# Nanobody variants against a DUF7674 domain-containing protein

The target, a DUF7674 domain-containing protein from Bacteroidota: MENNNWTNLNNNKIKPKEFFSELTIEFPDLKTEIENQDYKMVHFRMEFFSDYNILQIKTKNITELKRCFDFQETRIEKLNSDLINALNVSYCESLLLGECAKEMTEIIKLMPPKLKKIYVEYEEYYNGLRKS

The starting nanobody, numbered sequentially rather than by an antibody scheme: QVQLQESGGGLVQAGGSLRLSCAASGSLLSFRSFGWYRQAPGKEREQVAGILGSGYTEYADSVKGRFTISRDNDTVYLQMNSLKPEDTAVYYCAAKVIDEESLRVGVYYWGQGTQVTVSS

Structure prediction before any mutation:
């Protein structure tokens, strides 16, 4: 049974199933791996996209990396709460703490403005958690 | 080389509890994430729980509220409470590791599985 009030409040938001459907159309090499994950495991599905970004950083494929950043940038204002959480806790964290952490001081200069703001805010949040 | 070893499976009555363990070994600097999967006879393997590097956890709807994934260094646990016959399956742990020297990113390694049988 559909809750009409909640549906109206979220009509303009992209939900995880739609987000990953669009992602796998734009980045078809990810389709099999993402579709093998339960669609409600949003953070694990997002991790495959962050891995793809990391690969572009490692291989210095700046054109493809910018395409990845643009995919996120154009959707940030439309993400529902699950996707916003995954953007922070899975995507931004993977960049901050993953294999390319050392490169991020330069890579952040390539990020579009909305994505950059989210990344910087997550970095500040994460560093505040460590407090030592 | 990464090796994953599950333990803690067995036979339990419905309503009971089991704690699965997955010991990860190898010359790894860090693990990105861990997951628990299960496969019942004649069914597709399904993801039941995951834990990210940050400690964030996710669960399939079928186990949410009953199962808890946790991590202590290179050991990952799955606490399974209020077990049902439907939870009968071989349970596998999987780990995504970081390998800075490889062009491959986020390679999943799998354990050999541990049997969980829940009787009526």
């Amino acid at each position: 049974m559909e809750n009409n009030n909640w549906t109206n409040l979220n009509n303009n938001k992209i939900k995880p199933k739609e987000f990953f459907s669009e992602l796998t159309i734009e980045f078809p090499d990810l389709k099999t791996e993402i579709e093998n994950q339960d669609y409600k495991m949003v953070h694990f599905r997002m991790e495959f996209f962050s891995d793809y970004n990391i690969l572009q950083i490692k291989t210095k494929n700046i054109t493809e990396l910018k395409r990845c950043f643009d995919f996120q940038e154009t959707r940030i204002e439309k993400l529902n709460s699950d996707l916003i959480n995954a953007l922070n806790v899975s995507y931004c964290e993977s960049l901050l703490l993953g294999e390319c952490a050392k490169e991020m001081t330069e890579i952040i200069k390539l990020m579009p403005p909305k994505l950059k703001k989210i990344y910087v805010e997550y970095e500040e949040y994460y560093n505040g958690l460590r407090k030592s | 080389q990464v090796q994953l070893q599950e333990s803690g499976g067995g036979l339990v009555q419905a309503g009971g509890s089991l704690r699965l363990s997955c010991a990860a070994s190898g010359s790894l600097l860090s693990f990105r994430s861990f997951g628990w999967y299960r496969q019942a006879p004649g069914k597709e393997r399904e993801q039941v729980a995951g834990i990210l590097g940050s400690g964030y956890t996710e669960y399939a709807d079928s186990v949410k509220g009953r199962f808890t994934i946790s991590r202590d260094n290179d050991t990952v646990y799955l606490q399974m409470n209020s077990l049902k016959p439907e939870d009968t399956a071989v349970y596998y742990c999987a780990a995504k590791v970081i390998d800075e020297e490889s062009l491959r990113v986020g390679v999943y390694y799998w354990g050999q599985g541990t049997q969980v049988t829940v009787s009526s």

All structures and binding outcomes here are computed, not measured.

## Y56R/E58Y

The Y56R/E58Y variant should bind far less tightly than the starting design, our baseline. In the binder's CDR2, Y56 rests against target H43 and V89, while E58 hydrogen-bonds to the backbone of target V42, H43 and F44. A carboxylate suits a row of backbone NH groups, and tyrosine probably cannot replace it. The variant has no reliable pose, however, so its contacts are unknown.

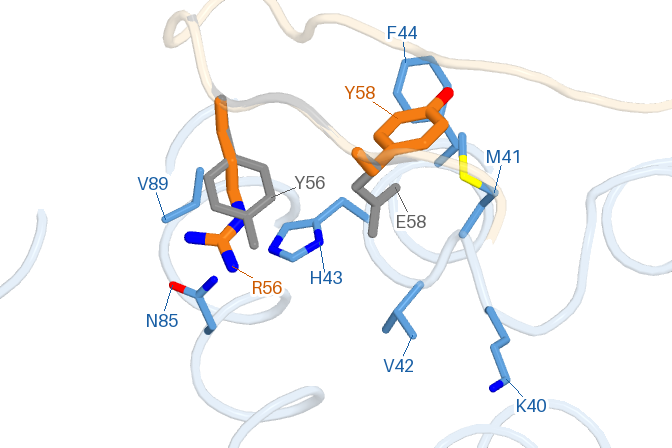
Y56R/E58Y overlaid on the baseline pose near target V42, H43, F44 and V89, with old side chains gray, new ones orange and target residues blue. In every panel, a dashed line is a polar contact in that particular model; the text counts only contacts that most of the models share.

## S33Y/G53L/S54D

The predicted interaction suffers greatly with S33Y/G53L/S54D, and no clear pose emerges. In the baseline, S33 of CDR1 hydrogen-bonds to target E47, G53 makes no steady contact, and S54 lies against target E93. Added bulk may crowd the interface, and aspartate may repel that glutamate.

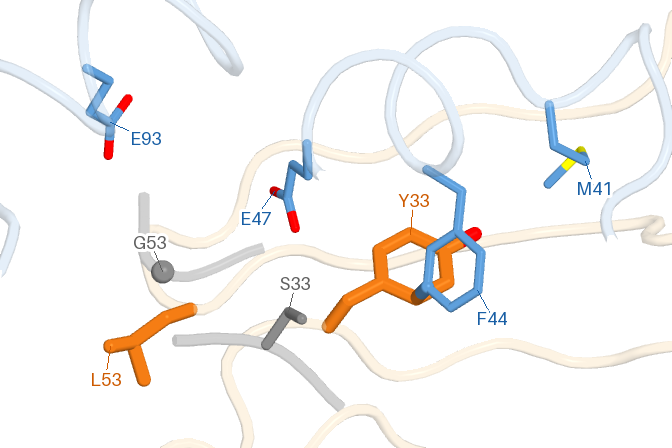
S33Y and G53L near target F44, E47 and E93.

## I98H/V105N

The binder bearing I98H/V105N is expected to stick far worse than the baseline. Both positions are in CDR3: I98 grazes target E99, and V105 sits against target D51 and L55. Polar asparagine could be a poor partner for that leucine, though there is no dependable pose to check.

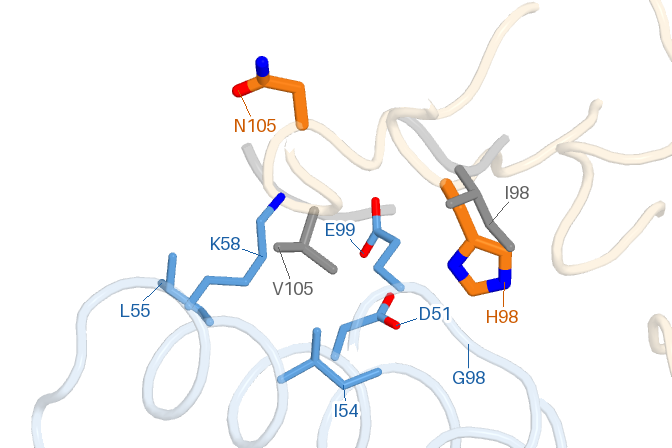
I98H/V105N overlaid on the baseline pose near target D51, L55 and E99.

## Y56L/V105H

Bottom line on Y56L/V105H: poorer predicted binding. L56 keeps the contact with target H43 but loses tyrosine's contact with V89 and its hydrogen bond to N85. H105 reaches additional target residues, I54 and E99, while binder L52, E58 and K96 each lose an interaction. Touching more residues at one position need not improve the whole interface.

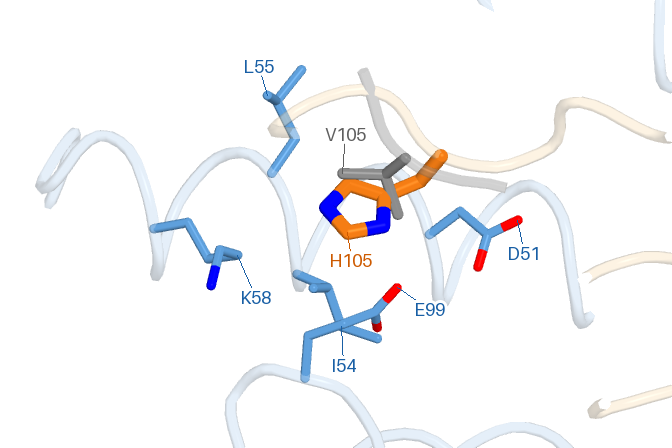
V105H near target D51, I54, L55 and E99.

## L52I/I98L

The L52I/I98L variant should bind more tightly and becomes the baseline. In CDR2, I52 meets the same target residues as leucine: H43, F44, E47 and S90. The visible difference is in CDR3, where L98 settles against target I54, L55 and E99, and binder L103 gains contact with target T59. Better hydrophobic packing is a plausible cause, although neither change is tested alone.

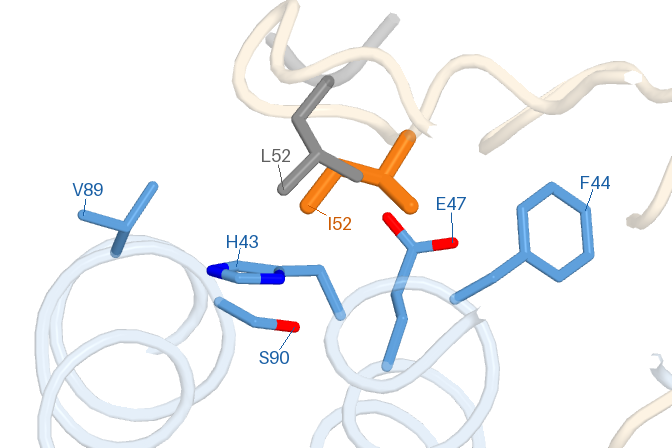
L52I near target H43, F44, E47 and S90.

## I52L/Y56I/L103T/V105L

The modelled interaction benefits from I52L/Y56I/L103T/V105L, and all four changes carry forward. Position 52 returns to leucine, now without touching target S90. I56 holds both target H43 and V89, so an aromatic ring is not required there. T103 keeps target T59 but loses L55, and L105 lies against target F48, D51 and Y52, a largely aromatic patch suited to leucine.

The framework also adjusts: binder Y37 switches its hydrogen bond from target Q37 to E33, and binder Q47 gains a backbone hydrogen bond with target N36. These contacts do not single out a cause for the gain.

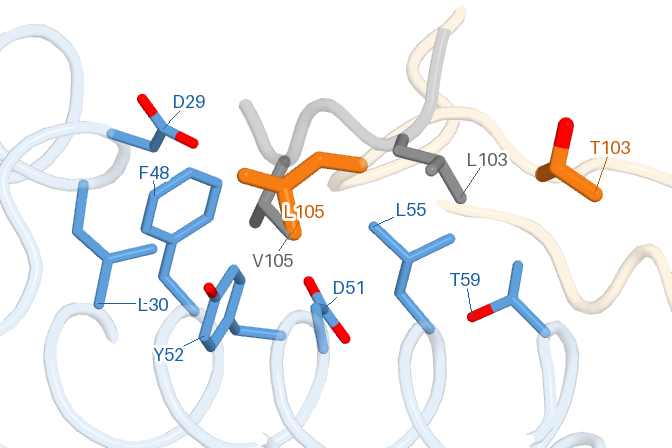
L103T and V105L near target F48, Y52, L55 and T59.

## R32Q/S33K/T57I

The binder bearing R32Q/S33K/T57I is predicted to stick better and becomes the baseline. R32 had formed salt bridges with target E47 and D51, whereas Q32 only brushes target E99. K33 takes over both bridges and lies along target F44, while binder K96 loses its own bridge to E47. Position 57 makes no steady contact before or after.

The positive charge has effectively moved one residue along CDR1. From there, lysine may serve this patch better, offering its carbon chain to the ring and its amine to the acids.

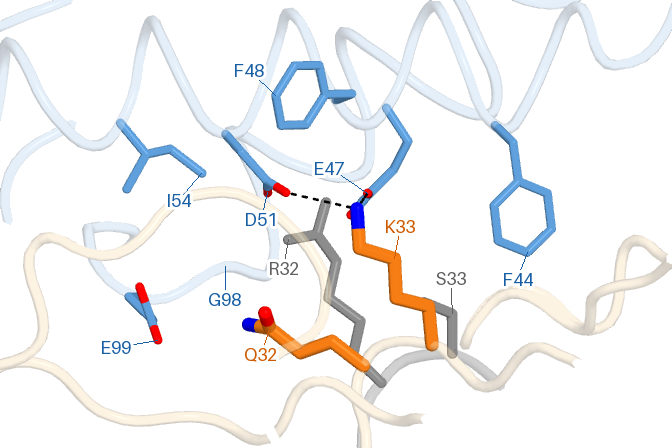
R32Q and S33K near target F44, E47 and D51.

## K33S/L105V

Bottom line on K33S/L105V: weaker predicted binding. Serine hydrogen-bonds to target E47 but cannot form lysine's salt bridges, and valine loses the contact with target L55 that L105 makes in the current baseline. Binder K96 regains its bridge to E47, evidently without making up the difference. Either reversion, or both, could be responsible.

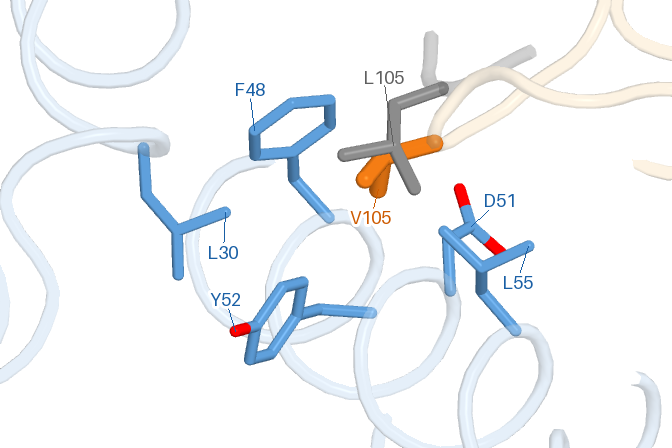
L105V near target F48, Y52 and L55.

## E58T/E100N

The E58T/E100N variant should bind far less tightly, and its pose is uncertain. Binder E100, in CDR3, only skims target K58 and E99, so suspicion falls on position 58. Threonine is short and uncharged, and probably cannot reproduce glutamate's bonds to the backbone of target V42 through F44.

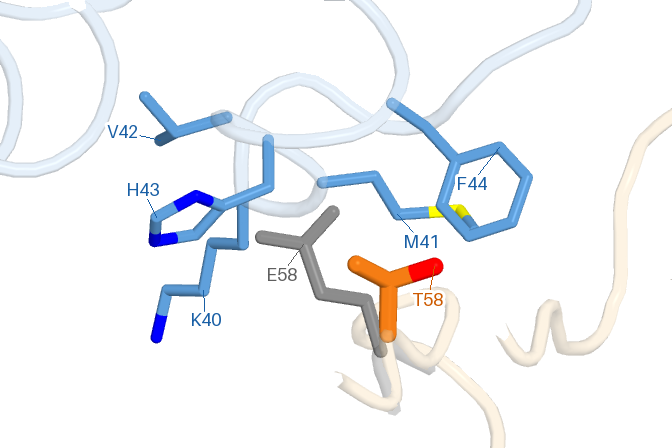
E58T overlaid on the baseline pose near target V42, H43 and F44.

## S54K/E100T/T103Y

The computed interaction suffers badly with S54K/E100T/T103Y, leaving no trustworthy pose. Binder S54 and E100 hardly touch the target, and T103 rests on target L55. Lysine might seem a good partner for nearby target E93, but both it and Y103 add bulk. The baseline contacts do not explain the loss.

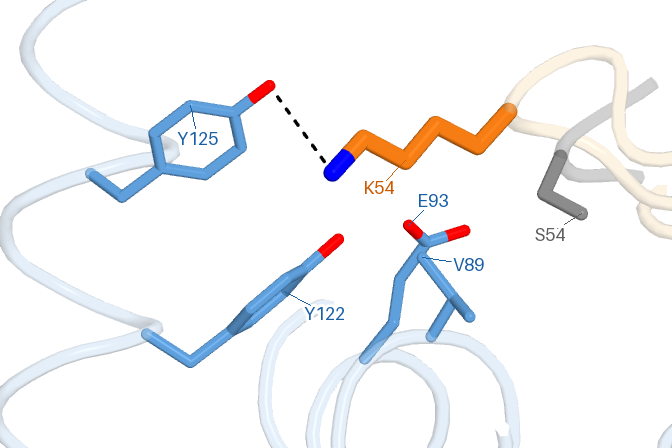
S54K near target V89 and E93.

## L52R/L98P/D99E

The binder bearing L52R/L98P/D99E is expected to stick far worse. R52 gains a salt bridge with target E47 and hydrogen bonds to V89 and S90, but loses contact with H43. Meanwhile binder K33 loses its bridge to E47, suggesting that the two cations compete.

In CDR3, proline at 98 largely gives up the contact with target E99, while glutamate at binder position 99 preserves aspartate's backbone hydrogen bonds. A new salt bridge may be worth little if it displaces an existing one.

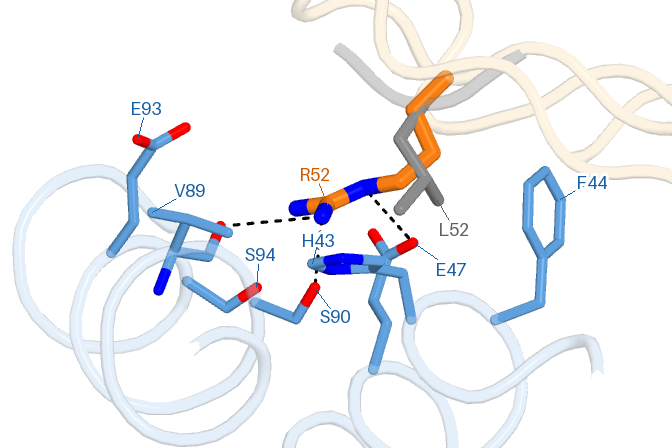
L52R near target H43, E47, V89 and S90.

## E58D/L105R

Bottom line on E58D/L105R: much poorer predicted binding, with no settled pose. Aspartate keeps the charge of E58 but is one carbon shorter, so it may fall short of the target backbone. Arginine puts a charge where leucine covers target F48, Y52 and L55. Either could be costly.

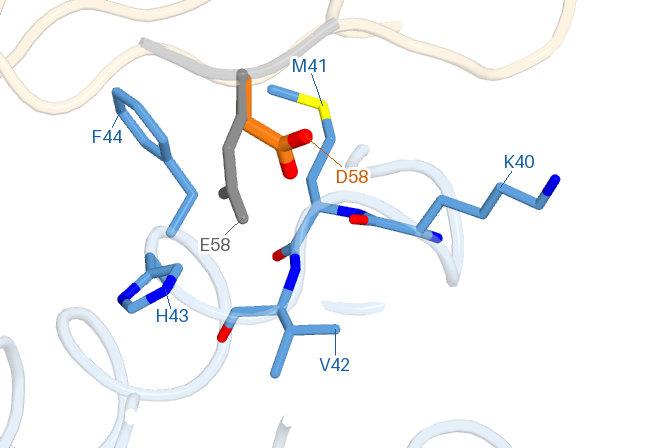
E58D overlaid on the baseline pose near target V42, H43 and F44.

## Q32H/K33Y/G50V/L98Y

The Q32H/K33Y/G50V/L98Y variant should bind far less tightly and cannot be placed reliably. Tyrosine at 33 removes the charge that pairs with target E47 and D51. The other changes enlarge binder residues near target E99 (positions 32 and 98) and target M41 and F44 (position 50), so crowding may contribute.

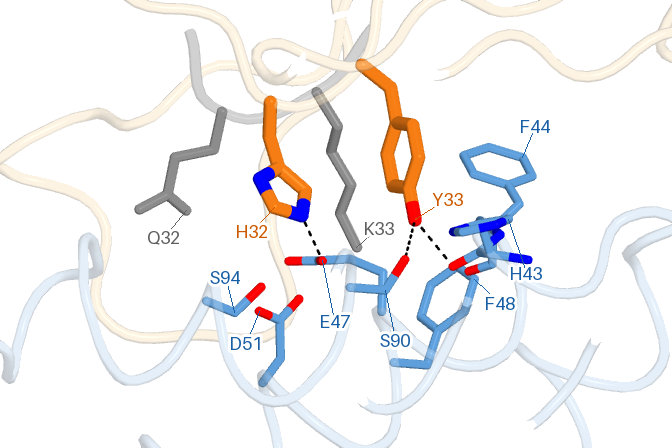
Q32H and K33Y near target F44, E47 and D51.

## E58T/K96R/L98R/L105Y

The predicted interaction suffers severely with E58T/K96R/L98R/L105Y, and the pose is unresolved. The carboxylate at 58 is gone again. In CDR3, arginines replace K96, which grazes target D51, and L98, which meets target E99, while tyrosine replaces leucine at the aromatic patch. Any attraction to those acids apparently fails to offset the losses.

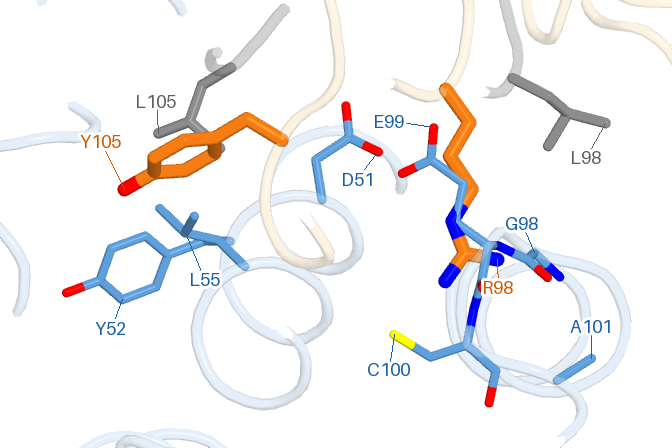
L98R and L105Y overlaid on the baseline pose near target D51, Y52, L55 and E99.

## F34Y/S54Y/I56F

The binder bearing F34Y/S54Y/I56F is modelled as sticking far worse, with no convincing pose. Binder F34 and S54 make only glancing contacts, with target F44 and with V89 and E93, respectively. Because the starting design accommodates tyrosine at 56, the ring of F56 alone is an unconvincing explanation. Bulk at 54 or a disturbed core near 34 is possible.

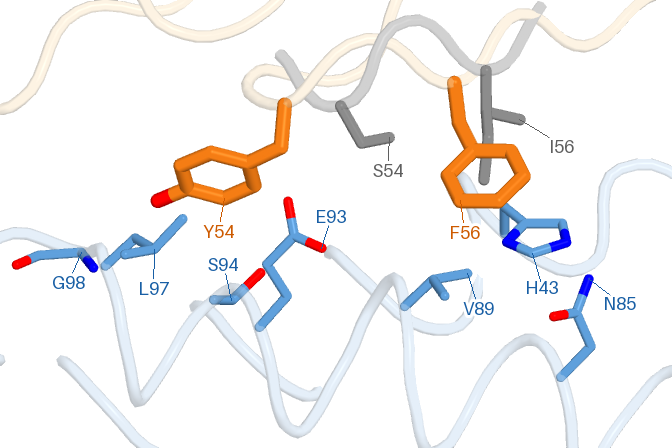
S54Y and I56F near target H43, V89 and E93.

## I51T/I56T

Bottom line on I51T/I56T: far weaker predicted binding and no well-defined pose. Threonine keeps isoleucine's branching but is smaller and polar, which may weaken position 56's packing against target H43 and V89. Binder I51 scarcely reaches target F44, so any effect there may come through support of CDR2.

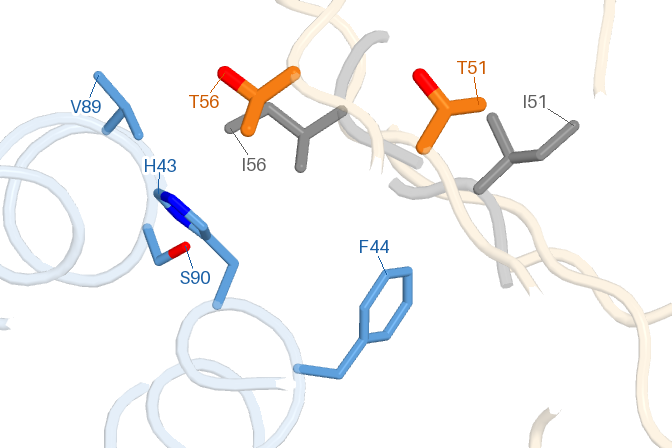
I51T and I56T near target H43, F44 and V89.

## What the target asks of a binder

The best design carries R32Q/S33K/Y56I/T57I/I98L/L103T/V105L. It is predicted to bind far better than the start, with a confidently modelled interface.

Its sequence: QVQLQESGGGLVQAGGSLRLSCAASGSLLSFQKFGWYRQAPGKEREQVAGILGSGIIEYADSVKGRFTISRDNDTVYLQMNSLKPEDTAVYYCAAKVLDEESTRLGVYYWGQGTQVTVSS

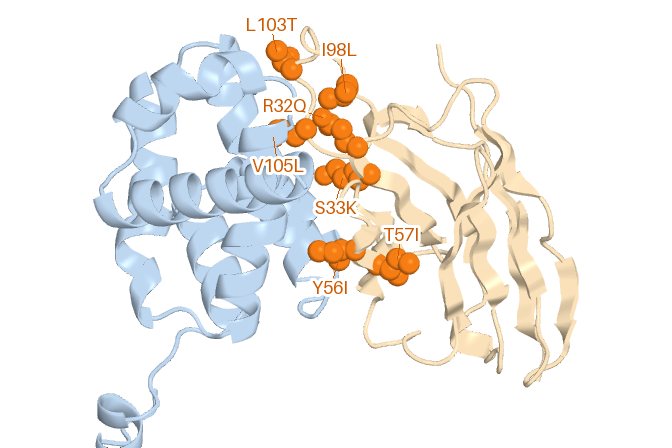
The final complex, with the target pale blue, the binder pale orange and changed side chains as orange spheres.

The predictions favor glutamate at binder position 58, bonded to the backbone of target V42 through F44, and lysine at 33, bridging target E47 and D51. Around these, they favor aliphatic side chains: leucine or isoleucine at 52 against target H43 and F44, isoleucine at 56 against H43 and V89, and leucine at 105 against F48, Y52 and L55. Binder L98 and T103 add packing, framework residues Y37, Q47 and D61 add polar contacts, and the CDR3 backbone bonds to target K58 and E99.

The predictions disfavor variants that replace E58, put tyrosine at 33 or arginine at 52, enlarge S54, or place polar or charged groups at 105. Every variant combines changes, so these preferences are inferred from patterns rather than established one residue at a time.